Q: The target is a Knr4/Smi1-like domain-containing protein from Vibrio.

Target sequence: MISSLSRLYQLNQGVSTKVLRNSVNELPFPLHPSYIELLLISNGLYSEDSLALLEIEVLKSRNDDYEVQIYLPNYVMIGDNGGGVALLMKEGDECLYEVDMGVMDEESMHKSADNLHQFLIELKGKTLDFRE

Starting minibinder sequence: SRKERVRERLRELVEAVDADDGVDPRLKKRIGLFAESVEGMLRQRRTRRQFRRRVEEVLEALDILEERHRAQSRNPEVEERFERAREALEELLG

Predicted complex (target, then binder):
């Protein structure tokens, strides 16, 4: 997992289990277990000009800034593609979703991937607008 | 340029919505964030096909925001600014 990710992305140090538990307990929304596993591996990650996944320290403020839970109450924005497309996960669902960051409307949302592994490794972090 | 015209029309839309007392502050913020989203699109490098696909998604987003505005306020100036923004975005499709 880490070696595959490091070939595709700029990684950060993973969040320790203790820090992550405390951070998750302070969030006003639950995180999907697969996203928690990713945070243990890398606290956010970047691909030049195509993907930025959020660090745990800014997760709440970025969701608040975009009012995500107001328009999409069961979703958490975990990053964006640098071009106005948000990446989200829904409570109880391992799928990845995407929506225009300006709109945050479920009816205009599209499924991006079956899970984070598919999105990051198989799809190389590309949102639908960059795929064939 | 077509991209600069889009920037201009979105700035004008944001200004008109901000001046509309019938629109709640939350929707005013959404319109501003939409303009930021479009700016992100305009700066990214894409193939022509990828760019057109994204522009079509942005046009759908604009339709949603226009309907939200219409539900709150009947303001001909803002309605005209939505139409001008749509026309500028459609010009990107060629």

All structures and outcomes here are computed predictions, untested by experiment.

What is the expected effect of the binder substitutions R26Y and Q50W?

A: They are expected to diminish binding greatly. Binder R26 forms a salt bridge with target E67 and rests against I70 and Y71, while binder Q50 hydrogen-bonds to the backbone of target F130. The variant cannot be placed reliably, so its contacts are unknown. The starting design remains the parent sequence.

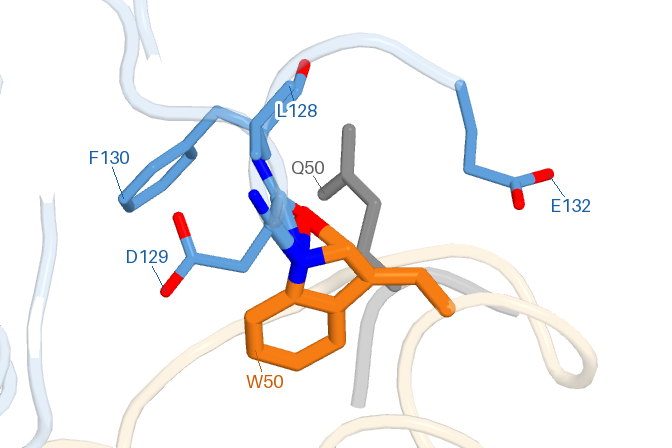
Q50W near target L128, D129, F130 and E132, with the old side chain gray, the new one orange and target residues blue. Only one of the repeated predictions is pictured each time, with dashes for its possible hydrogen bonds; the discussion ignores those that don't recur across predictions.

Q: With R46Y and E57Q, does the binder hold on any differently?

A: Yes, it is predicted to hold on better, and both enter the parent sequence. Binder loop residue 46 trades its salt bridge with target D129 for a hydrogen bond and packing, keeping contact with F130. Binder residue 57 only grazes D129 either way, though removing its charge may ease repulsion.

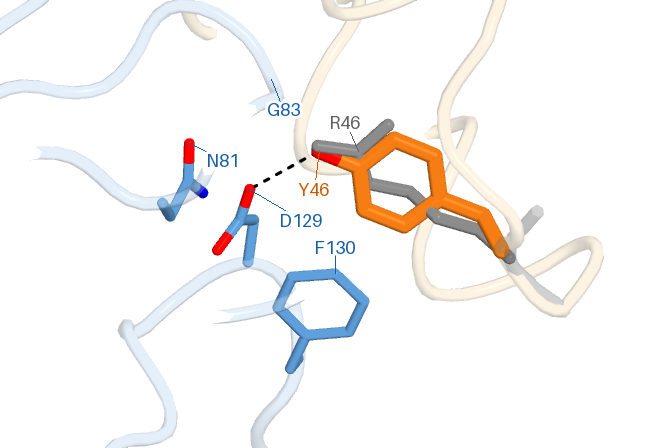
R46Y near target D129 and F130.

Q: Are K29I, L33F and Q44M likely to hurt the interaction?

A: Yes, the predicted loss is large. Binder residues 29 and 44 lose hydrogen bonds to the target backbone at D65 and N81, and binder R54 loses one at G84. Added packing against target D65 and G83 apparently cannot compensate.

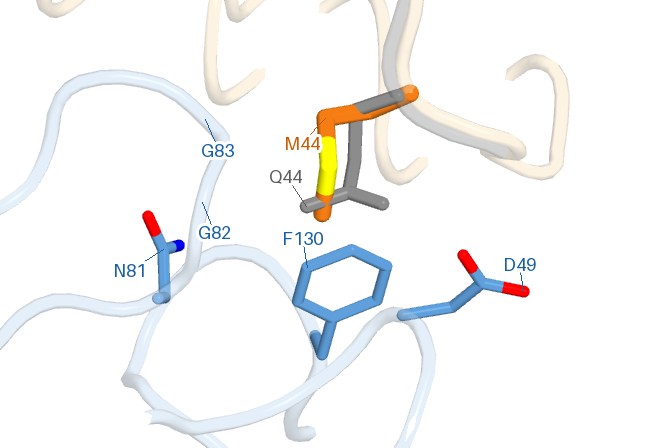
Q44M near target N81, G83 and F130.

Q: Are Y46V and Q57N harmful or helpful to the complex?

A: Very harmful, as modelled. Binder V46 still meets target F130 but gives up tyrosine's packing and hydrogen bond with D129, probably because it is short and nonpolar. Binder N57 stays peripheral.

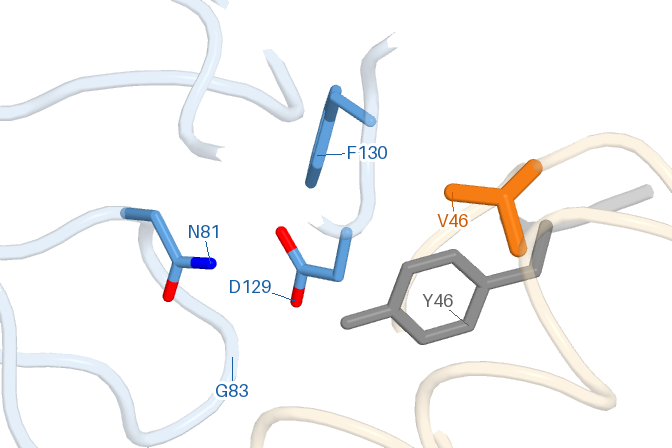
Y46V near target D129 and F130.

Q: What should R26I and S37Y do to binding?

A: They are expected to weaken it sharply, and no reliable bound arrangement emerges. Isoleucine cannot form the salt bridge to target E67. Tyrosine may be too bulky where binder S37 hydrogen-bonds to target D100 and the G84 backbone.

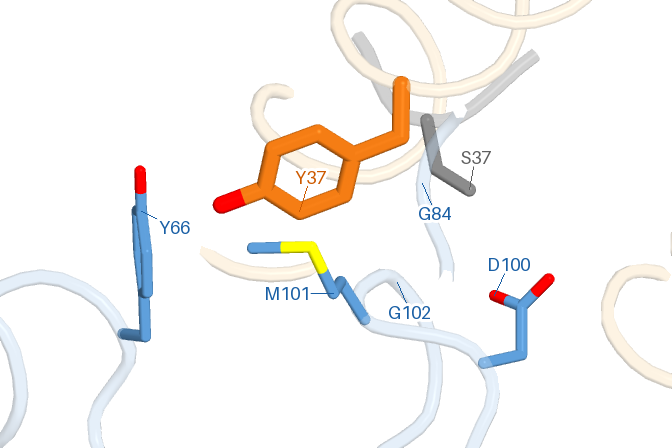
S37Y near target Y66, G84 and D100.

Q: Do I31L, R53K and E67R change the binder's hold?

A: Yes, the predicted hold improves, and all three join the parent sequence. Binder R67 gains a salt bridge with target E107, where glutamate had no steady contact. Binder K53 keeps the backbone hydrogen bond to target L128, loses that to R131 and lies against D129. Binder residue 31 stays off the interface.

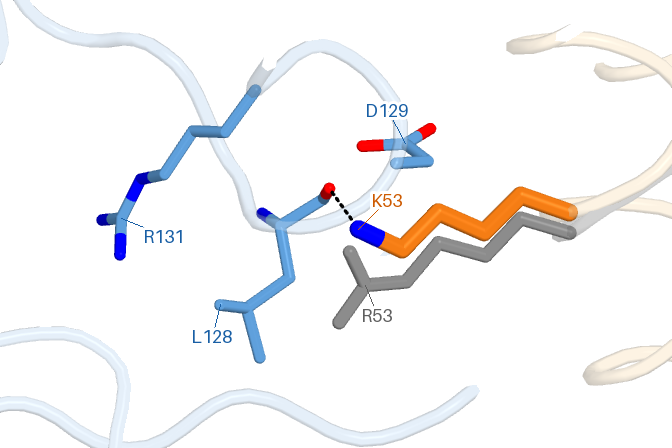
R53K near target L128, D129 and R131.

Q: Would R26K, S37D and R68Y hurt the interaction?

A: Yes, severely, according to the prediction. Binder D37 puts a negative charge beside target D100, where serine offered a hydrogen bond. Binder K26 keeps its salt bridge but loses packing against target I70 and Y71. Binder Y68 makes a hydrogen bond to target D105 in place of a salt bridge.

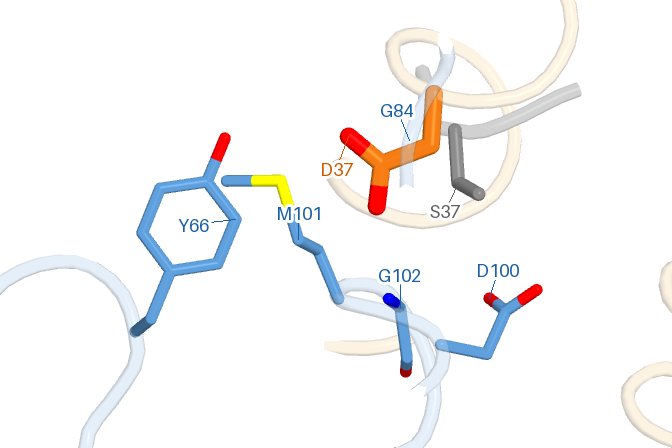
S37D near target G84, D100, M101 and G102.

Q: Do K29I, L33K and R45K help or harm the complex?

A: Neither; they are predicted to be roughly neutral, so the parent sequence stands. Binder I29 and K33 keep packing against target E67 and Y66, respectively. Losing residue 29's hydrogen bond to target D65 and residue 45's salt bridge to target D49 seems tolerable.

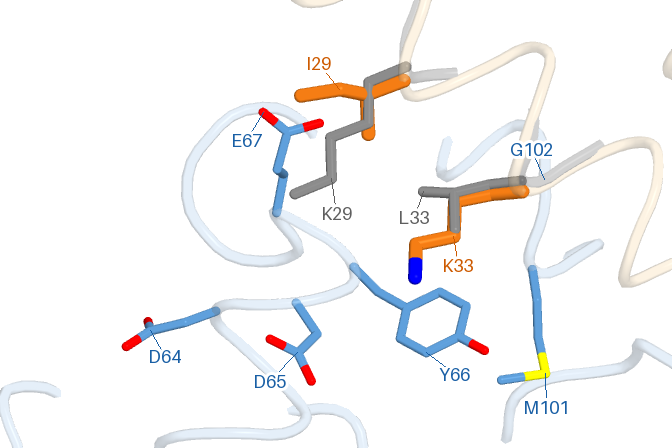
L33K and K29I near target D65, Y66 and E67.

Q: What effect is expected from Q44M and E60Q?

A: Essentially none is expected, and neither is kept. Binder M44 exchanges the hydrogen bond to target N81 for packing against G83, while binder residue 60 makes no lasting contact. With K29I and Q44M each tolerated in other company, L33F becomes the likeliest culprit in the third round.

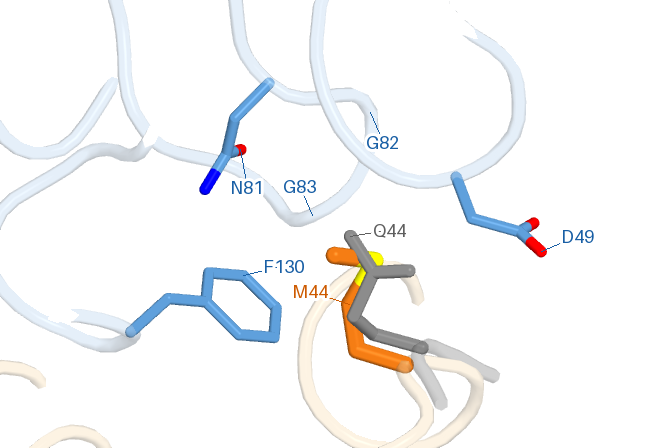
Q44M near target N81, G83 and F130.

Q: With K53R and L65F, does the binder grip differently?

A: Yes, it is predicted to lose much of its grip. Binder R53 drops the contacts with target L128 and D129, and binder R54 loses its bond to target G84. Binder F65 still touches target V103, though its larger ring may shift the helix.

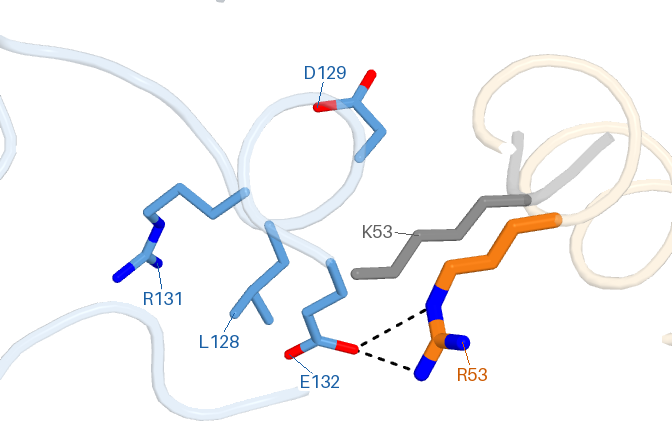
K53R near target L128, D129 and E132.

Q: Are R26K and A61Q likely to hurt?

A: Yes, predicted binding falls steeply. Binder K26 only brushes target E67, I70 and Y71. Binder Q61 keeps alanine's contacts with target D100 and V103, but its bulk may disturb helix 3, where binder Q50 and K53 lose hydrogen bonds to the target backbone.

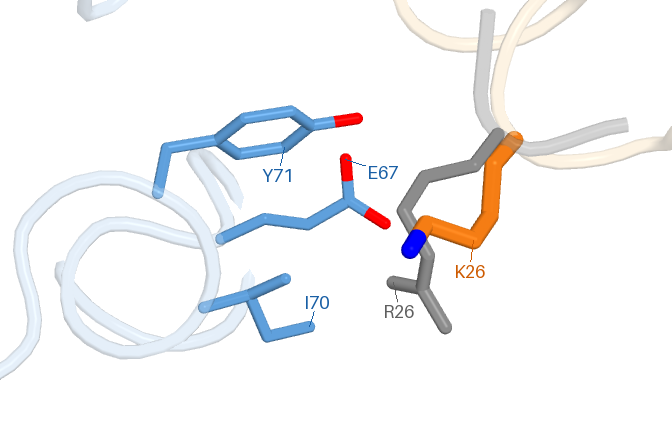
R26K near target E67, I70 and Y71.

Q: Is Q44M with Q57E harmful or helpful?

A: Harmful, in the prediction. Binder M44 again loses the bond to target N81, and binder E57 loses glutamine's faint contact with target V85 and D129. Since Q44M is neutral alongside E60Q, the restored negative charge is the likelier cause.

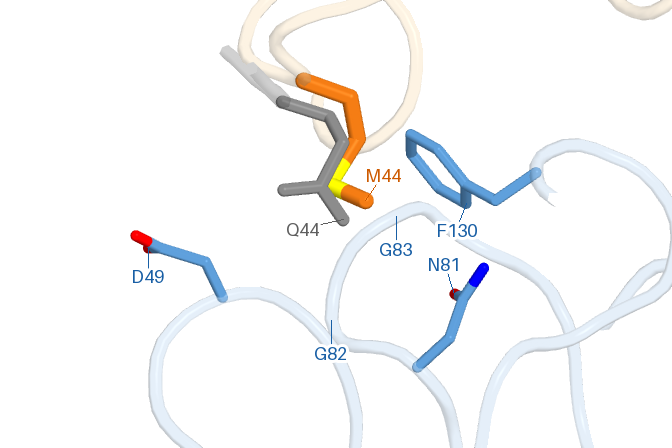
Q44M near target N81, G83 and F130.

Q: How are G40Q and L93R expected to affect binding?

A: They are expected to enhance it, and both pass into the parent sequence. Where glycine hardly reached the target, binder Q40 lies against target G83 and G84 and hydrogen-bonds to the G84 backbone. Glycines leave their backbone accessible, which plausibly suits an amide partner. Binder Q44 also gains a backbone bond to target D49, while binder residue 93 makes no steady contact.

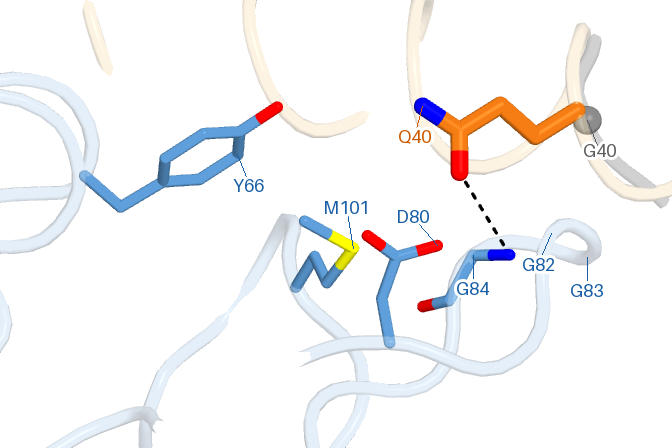
G40Q near target G82, G83 and G84.

Q: Do R26V, R30F and F34N alter the hold?

A: Yes, the modelled hold weakens. Binder residues 26 and 30 both lose salt bridges to target E67, although binder K29 gains one. Binder F30 preserves packing but cannot replace arginine's hydrogen bonds to the target backbone at Y66, M101 and G102. Binder N34 still meets target G102.

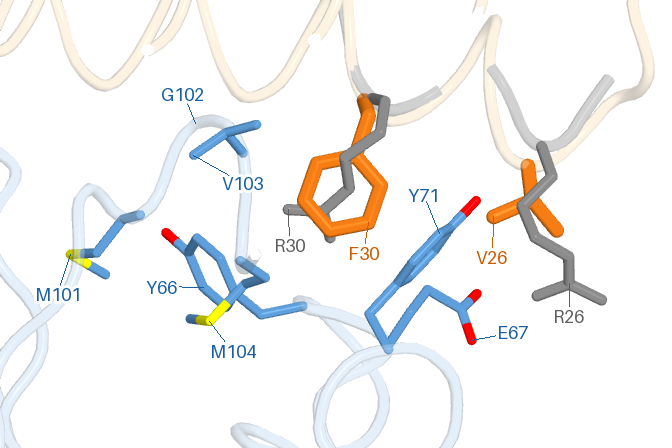
R30F and R26V near target Y66, E67, Y71 and G102.

Q: Is R26K with K53E likely to damage the interaction?

A: Yes, heavy damage is predicted. Binder K26 loses the salt bridge to target E67. Binder E53 loses the backbone bond to target L128 and brings an acid near D129, which probably repels it.

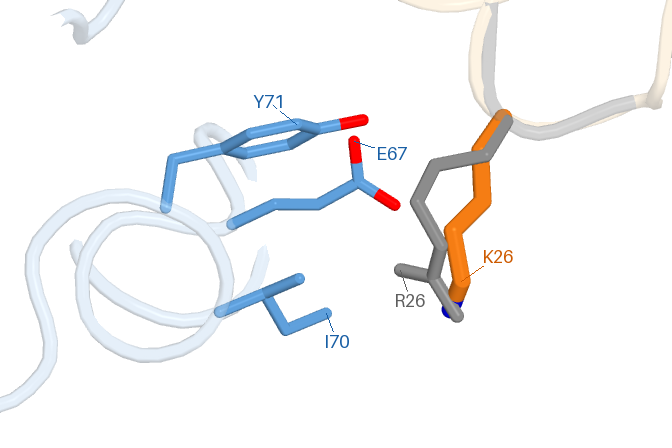
R26K near target E67, I70 and Y71.

Q: Are S37A and R54H helpful or harmful?

A: They are predicted to be very harmful. Binder S37 and R54 both bond to target D100 and the G84 backbone, with R54 also reaching G83. Alanine and histidine keep none of these links, and histidine's hydrogen bond to target D129 seems a poor replacement.

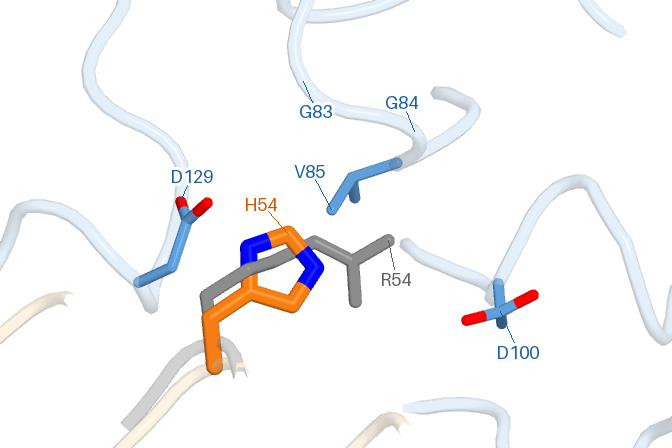
R54H near target G83, G84, D100 and D129.

Q: What is the expected effect of L33M, Q44S and R54Y?

A: Binding is expected to drop greatly, with no trustworthy placement of the binder. Tyrosine cannot reproduce binder R54's salt bridge to target D100, and serine may be too short to reach target D49 and N81 as binder Q44 does. Whether binder M33 still meets target Y66 is unknown.

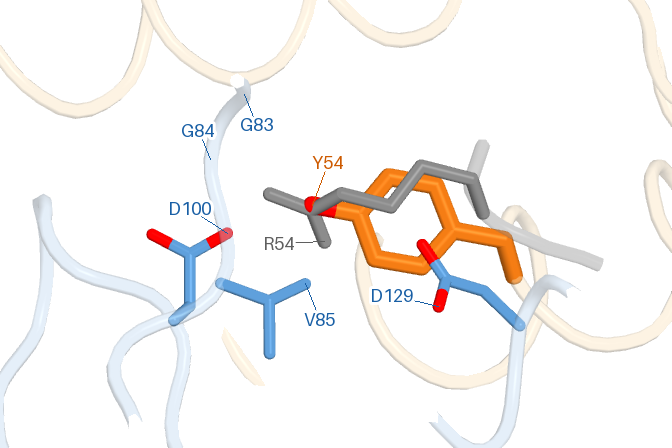
R54Y near target G84, V85 and D100.

Q: With R26V and M41T, does the binder hold on any differently?

A: Not really; the predicted hold is about the same, and neither is adopted. Binder V26 retains only its packing against target Y71. Binder T41 turns a glancing contact into a hydrogen bond to the backbone of target G83, possibly offsetting the lost salt bridge.

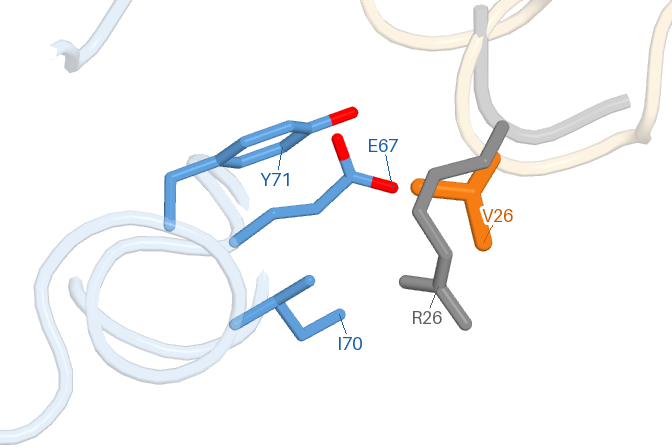
R26V near target E67, I70 and Y71.

Q: Would P25A and K53R hurt the interaction?

A: No, it is predicted to stay about the same, and the parent sequence is unchanged. Binder residue 25 has no steady contact, and binder R53 stays against target D129 while losing the L128 bond. This suggests L65F drives the tenth round's loss, though the parent sequence differs.

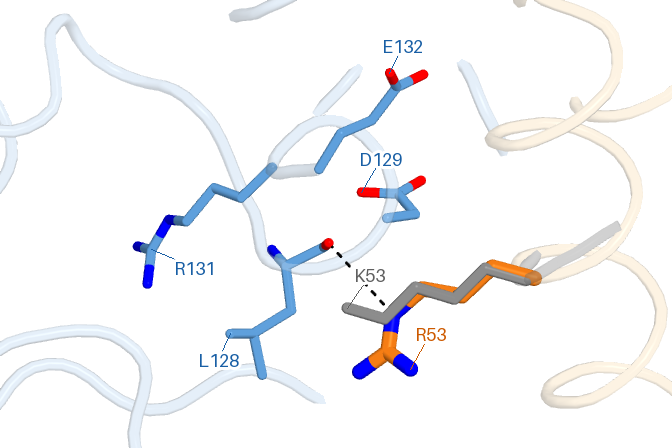
K53R near target L128 and D129.

Q: Which design is best overall?

A: The one from the thirteenth round, predicted to bind far better than the start, with a confidently modelled interface. It carries I31L, G40Q, R46Y, R53K, E57Q, E67R and L93R.

Final sequence: SRKERVRERLRELVEAVDADDGVDPRLKKRLGLFAESVEQMLRQRYTRRQFRKRVEQVLEALDILERRHRAQSRNPEVEERFERAREALEELRG

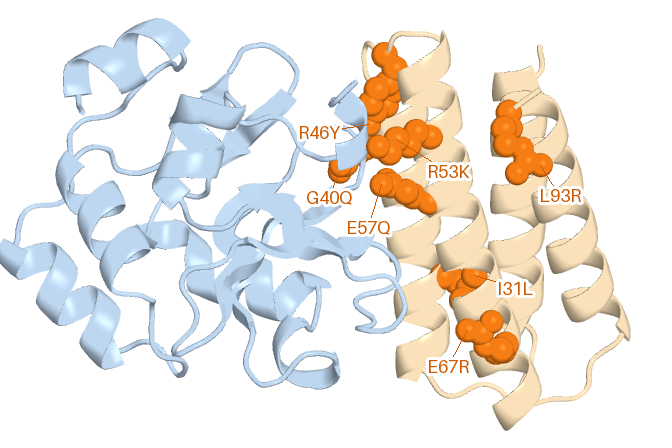
The final complex, with the target pale blue, the binder pale orange and side chains that differ from the start as orange spheres.

Q: What does this target want from a binder?

A: The predictions favor positive charges facing its acids and hydrogen bonds to its exposed backbone, although the substitutions come in groups, so individual roles are inferred. On binder helix 2, that means arginines at 26 and 30 for target E67, a small serine at 37 for D100, and glutamine at 40 for G84. In the binder loop, tyrosine at 46 suits target D129 and F130.

On binder helix 3, they favor arginines at 54, 67 and 68 for target D100, E107 and D105, with lysine or arginine at 53 and glutamine at 57. Binder A61, I64 and L65 supply nonpolar packing around target V103.

Binder positions 29, 44 and 45 appear more forgiving. The predictions disfavor acids at binder positions 37, 53 and 57, aromatic rings at 30, 33, 37, 54 and 65, and lysine at 26.